Designing a minibinder against a Weeksellaceae TNT domain

The surface to be covered on this TNT domain-containing protein from Weeksellaceae consists mostly of β-strands and the loops around them, with a mix of charged, polar and hydrophobic side chains.

The target sequence is: MDRFGSGFGKYFSPKGTPMNMRALPPGNLGDYNAFRVVKPFEVQSSTIAPAFGQTGLGKQFLSPVNMNTLLKRGIIVPIP

The 73-residue starting binder is: GESEDDDDKIAAARLKIWQILTGLPPKTVTVEGEDPEKDPEELPAVLEQLKKIPPEKAKEVAAVIAEAEEEEQ

The predicted pose of the binder on its target:
């Protein structure tokens, strides 16, 4: 999975989700981070609504804990 | 960016609005590896629900999201 944003966010997408399907706010893209999930964990999956002139319709995953916690617990590892 | 929490709040609001309008509940999935568990039927089901939404309803959802965005400006 991947994410644009800080380690305090809990929302991720499937790795490689097109930008227009993410419907992210303009001018507020944080660092891009991609991860391999090495310990299976459960998330809430839903479809992204159209927004900001973008189509949306990508998936978003709501993690029970933030990105930094997932990294600290070794649940995810960065992909270069 | 000053705060990543604002992006998460916007994402959460869009999720709630989307669930109310489409009737599609969030689905608990297990993610593993680089390519999380896929549900090939989920996207077609979402598209079918979108076809049922009147254009003015879709406009209202977009307006609610735009109002949340304006508070950021």

All structures and outcomes here are computed predictions, unchecked by experiment. Every edit is to the binder, and each variant is compared with the working design, the best so far, from which it is made.

Glu32Lys appears to have no effect on predicted binding. It reverses a charge in a binder loop, but neither this variant nor the starting design settles into a reliable position on the target, so there are no contacts to interpret.

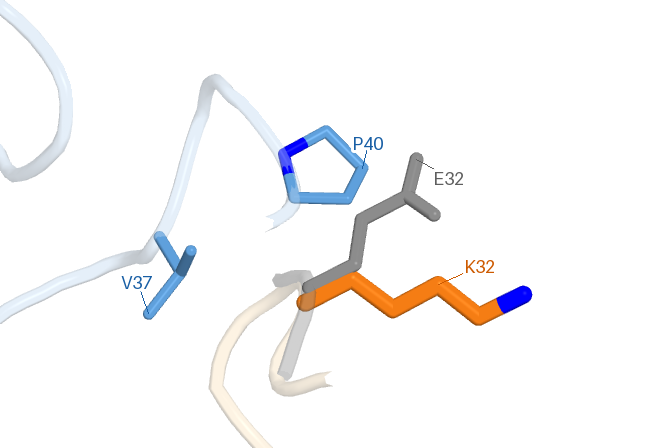
Glu32Lys, with the old side chain in gray, the new one in orange, and target Val37 and Pro40 in blue. In every panel, a dashed line is a polar contact in that particular model; the text follows the consensus of the predictions, so the two can differ.

Once Val29Gly + Glu34Ser is made, the modelled interaction is undermined. Placement remains uncertain, so contacts offer no explanation. Replacing a β-branched valine with glycine may loosen the binder's strand, though the loop edit could also be responsible.

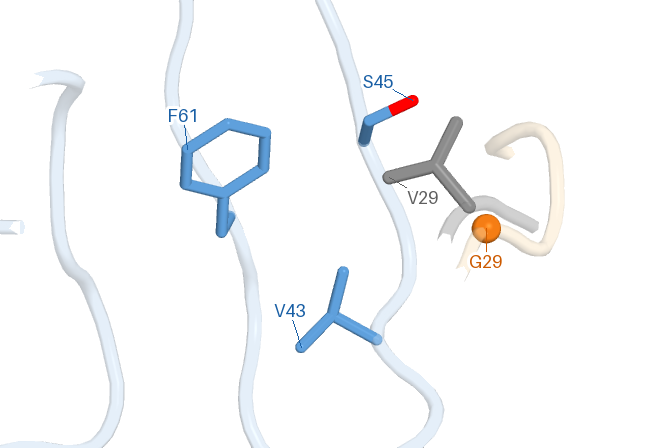
Val29Gly, with target Val43, Ser45 and Phe61.

With Val31Leu, predicted binding is essentially unaffected. This strand position becomes larger and stays hydrophobic, and the binder still has no clear seat.

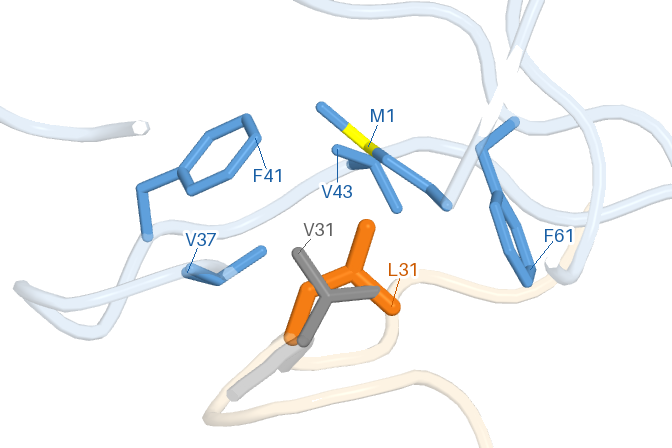
Val31Leu, with target Met1, Val37, Phe41, Val43 and Phe61.

The Trp18Tyr variant is expected to bind about as strongly as the working design. A smaller aromatic ring in the first helix leaves the docking unresolved.

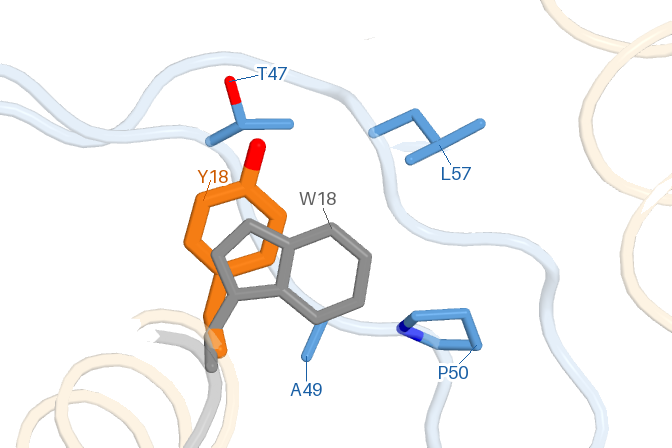
Trp18Tyr, with target Thr47, Ala49, Pro50 and Leu57.

Asp7Glu + Thr28Lys + Glu32Lys appears to leave predicted binding where it was. A longer acid in the first helix and lysines in the strand and following loop yield no dependable interface.

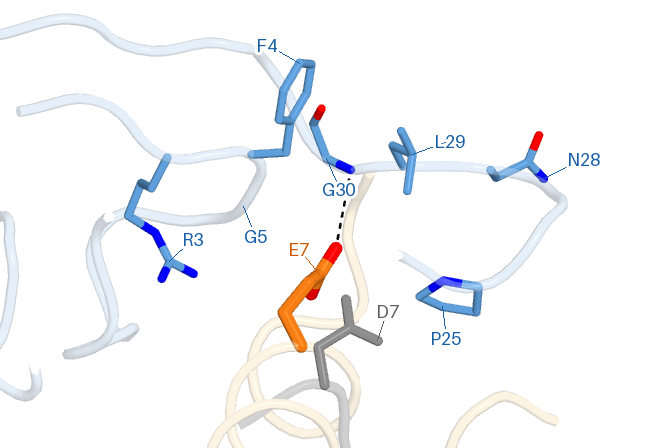
Asp7Glu, with target Arg3, Phe4, Gly5 and Leu29.

After Asp7Ser + Arg14Glu, the computed interaction is much as before. The first helix loses one charge and has another reversed, again without a defined placement. The starting sequence remains the working design.

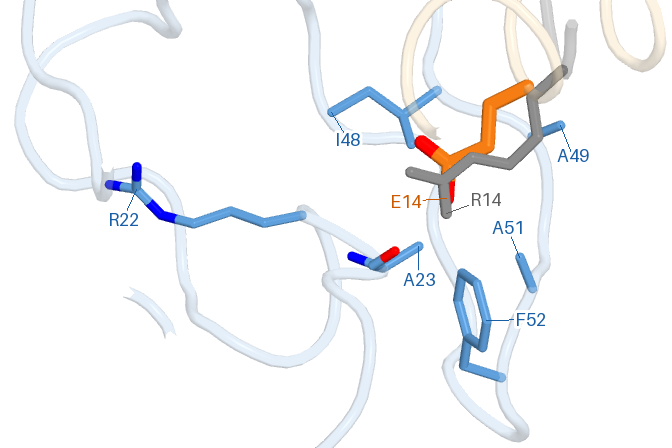
Arg14Glu, with target Arg22, Ile48 and Phe52.

With Glu2Pro + Ile65Glu, predicted binding improves, and both edits are kept. The binder now docks in a defined way. Its Glu65, in the third helix, rests against target Ala51 and Phe52 and hydrogen-bonds to the Phe52 backbone, which an isoleucine side chain cannot do. Binder Pro2 makes no lasting contact, so the glutamate is the more obvious candidate, but neither edit is tested alone.

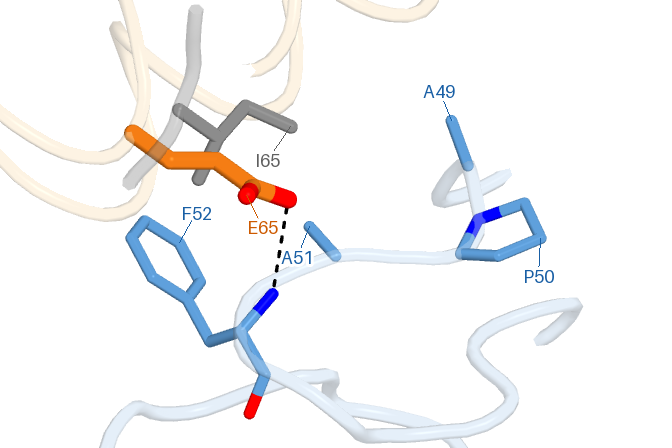
Ile65Glu, with target Ala49, Pro50, Ala51 and Phe52.

The Glu34Asp + Glu42Asp + Leu50Met variant is predicted to match the working design and is set aside. Shortening the loop acids costs a salt bridge from position 34 to target Arg36 and a hydrogen bond from position 42 to target Thr47. Binder Glu65 also lets go of target Phe52. In the second helix, methionine reaches target Ala49 as well as Pro50, which may compensate.

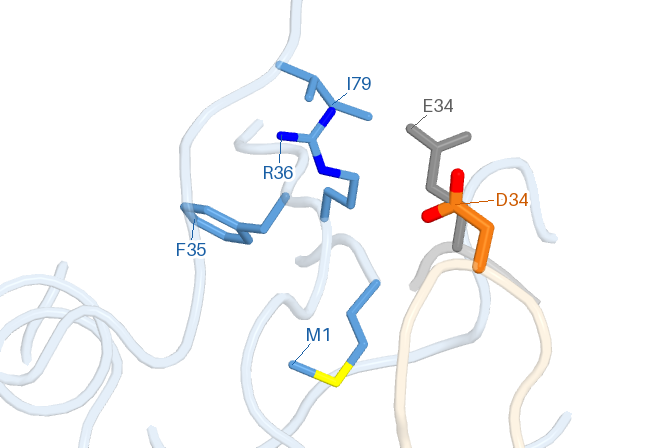
Glu34Asp, with target Phe35, Arg36 and Ile79.

Ser3Asn + Leu15Ala + Glu65Asp appears neutral for predicted binding and is not kept. Binder positions 3 and 15 only graze the target, before and after. The shorter Asp65 loses hold of target Ala51 and Phe52, while binder Arg14 gains target Ala51 and binder Trp18 gains target Ala49 and Leu57. The glutamate's contacts thus seem replaceable.

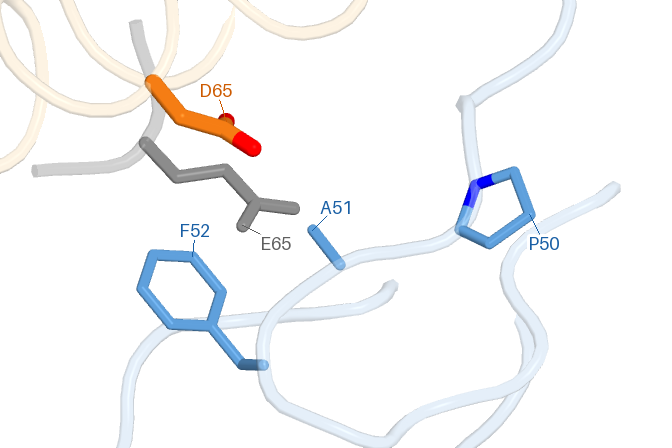
Glu65Asp, with target Pro50, Ala51 and Phe52.

Once Asp8Gln + Val29Gln + Thr30Tyr is made, the modelled interaction is preserved, and the working design stands. Binder Asp8 forms a salt bridge with target Arg3 and a hydrogen bond to the target Lys10 backbone, and neutral glutamine loses both. In the binder's strand, Gln29 keeps the backbone pairing with target Val43 and adds a hydrogen bond to target Ser45, while Tyr30 spreads from target Pro40 onto Phe41 and Glu42. Gains and losses plausibly cancel.

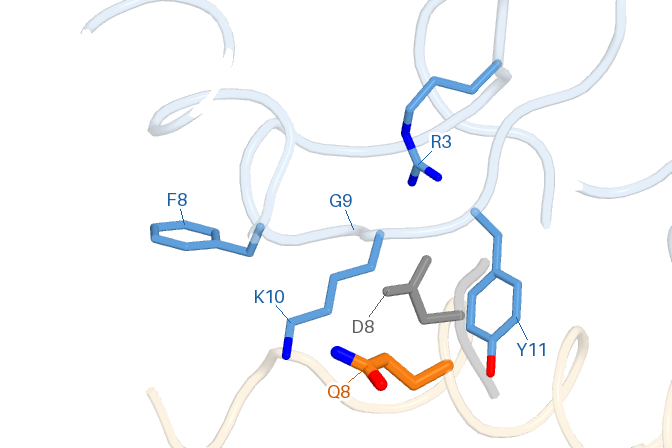
Asp8Gln, with target Arg3, Gly9, Lys10 and Tyr11.

For Asp7Arg + Pro36Met, computed binding is about unchanged, so neither edit is retained. Arginine gives up the aspartate's salt bridge to target Arg3 and its contacts with target Phe4 and Gly5, instead hydrogen-bonding to the target Asn28 backbone and lying against Leu29. The loop methionine keeps proline's contact with target Pro14 and adds target Met1, Val37 and Phe61, without a net benefit for the pair.

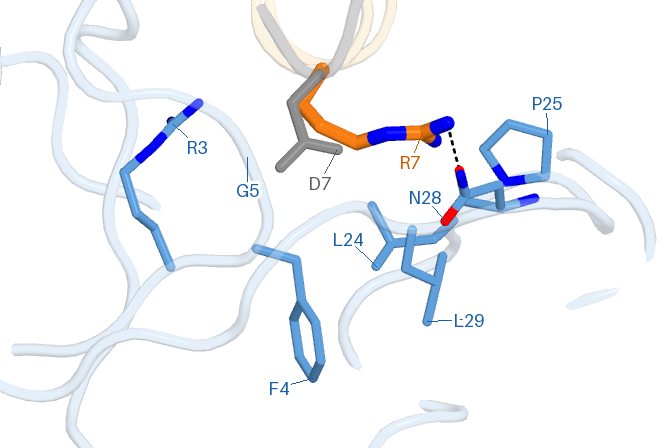
Asp7Arg, with target Arg3, Phe4, Asn28 and Leu29.

The Ala11Gly variant is predicted to bind more strongly than the working design and replaces it. In the first helix, alanine sits against target Tyr11, with its backbone hydrogen-bonded to target Gln60. Glycine only brushes both, but binder Arg14 now packs against Gln60. Losing the methyl may let the helix settle more favorably, even though binder Asp5 loses its hydrogen bonds to target Ser6.

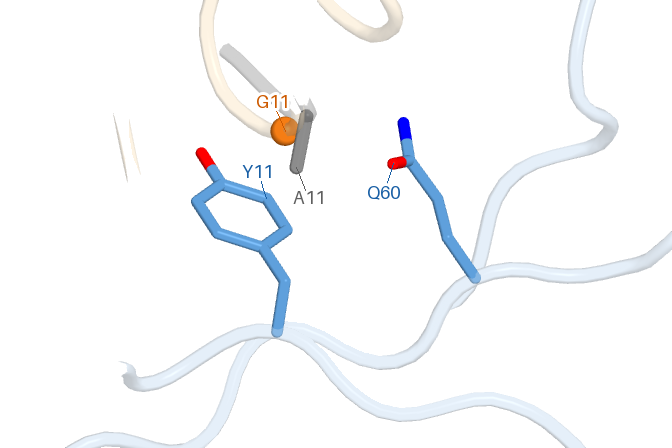
Ala11Gly, with target Tyr11 and Gln60.

Trp18Tyr + Glu32Tyr + Glu37Pro appears to improve predicted binding, and all three are carried forward. Where binder Glu32 meets only target Pro40, tyrosine lies across Val38, Lys39 and Pro40, whose aliphatic surfaces suit a flat ring. Binder Tyr18 keeps tryptophan's contacts with target Ser46 and Thr47. Binder position 37 has no persistent contact either way, though proline may stiffen the loop. The wider packing is a plausible cause, but it is not isolated.

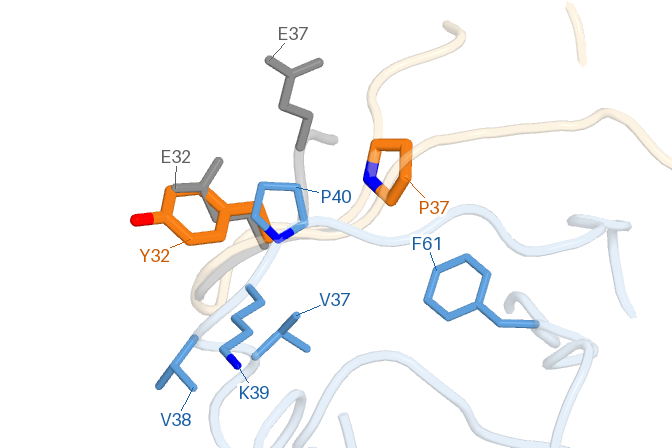
Glu32Tyr + Glu37Pro, with target Val38, Lys39, Pro40 and Phe61.

Once Glu42Asp + Leu50Phe is made, the modelled interaction is strengthened, giving a new working design. Leucine touches only target Pro50, whereas phenylalanine also covers Thr47, Ile48, Ala49 and Leu57, a largely nonpolar patch. The shorter Asp42 loses its links to target Thr47 and Lys59, which binder Glu41 and Asp39 respectively take over. Since Glu42Asp also occurs in the neutral variant containing Leu50Met, the ring is the likelier contributor, although the backgrounds differ.

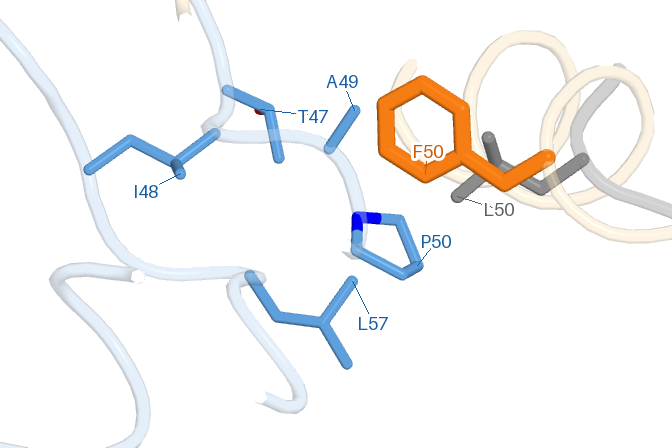
Leu50Phe, with target Thr47, Ile48, Ala49, Pro50 and Leu57.

With Glu69Leu + Glu72Val, predicted binding improves, and the pair is kept. Both lie in the third helix. Binder position 69 contacts target Pro25 and Phe52 before and after, and leucine probably suits those nonpolar rings better than a carboxylate does. Position 72 has no stable target contact in either form, so any contribution from it is presumably indirect.

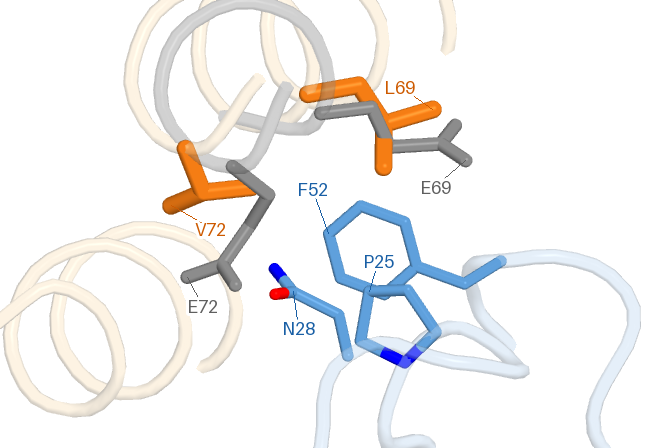
Glu69Leu + Glu72Val, with target Pro25, Asn28 and Phe52.

The Asp7Gly variant is expected to bind more strongly than the working design and is adopted. The salt bridge to target Arg3 disappears and glycine hardly contacts the target, but binder Asp6 and Ile10 now reach target Leu29, and binder Ala12 meets target Tyr11. Removing the side chain may let the first helix lie closer. Glutamate, serine and arginine here brought no gain, which fits, though each came with other edits in earlier backgrounds.

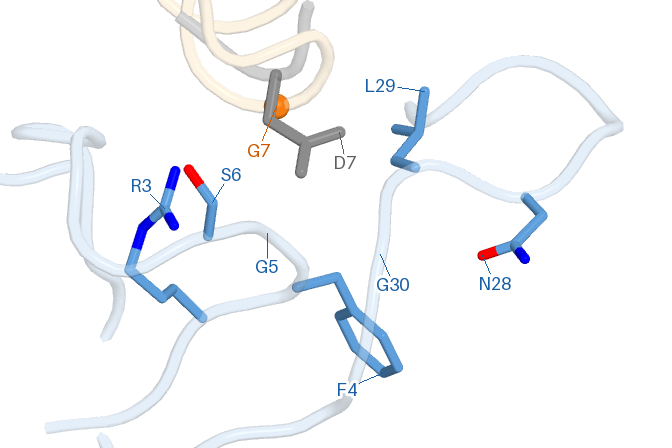
Asp7Gly, with target Arg3, Phe4, Gly5 and Leu29.

This variant is the best overall, with a confidently modelled interface and predicted binding far better than the start. It carries Glu2Pro + Asp7Gly + Ala11Gly + Trp18Tyr + Glu32Tyr + Glu37Pro + Glu42Asp + Leu50Phe + Ile65Glu + Glu69Leu + Glu72Val.

Its sequence is: GPSEDDGDKIGAARLKIYQILTGLPPKTVTVYGEDPPKDPEDLPAVLEQFKKIPPEKAKEVAAVEAEALEEVQ

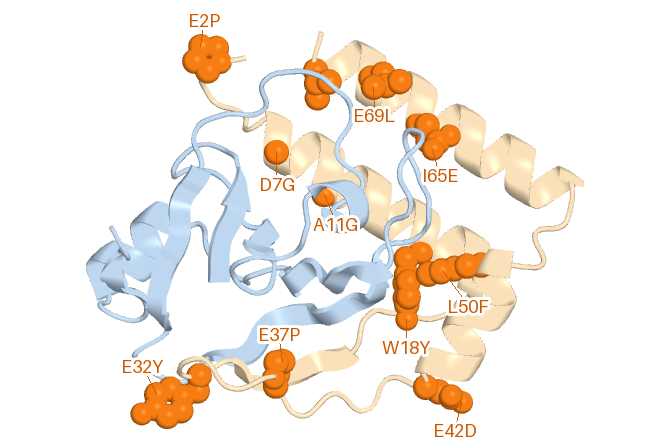
The final complex, with the target in pale blue, the binder in pale orange, and side chains that differ from the start as orange spheres.

Against this target, the predictions favor a binder strand whose residues 27, 29 and 31 pair through their backbones with target Ser45, Val43 and Phe41. Around it they favor nonpolar packing: an aromatic ring at binder position 32 over target Val38 to Pro40, phenylalanine at 50 over target Thr47 to Pro50 and Leu57, and leucine at 69 against target Pro25 and Phe52. Glutamate at 65 can reach the target Phe52 backbone. These side-chain preferences are all inferred from combined edits.

The clearest evidence, from single edits, favors glycine at binder positions 7 and 11, where less bulk seems to help neighboring residues pack. Acids supply the salt bridges in the final model, with binder Asp5 and Asp8 meeting target Arg3, and binder Asp39 and Glu41 meeting target Lys59. The predictions argue against side chains at 7 and 11 and, more tentatively, against a charge at 69 or glycine at 29 in the pairing strand.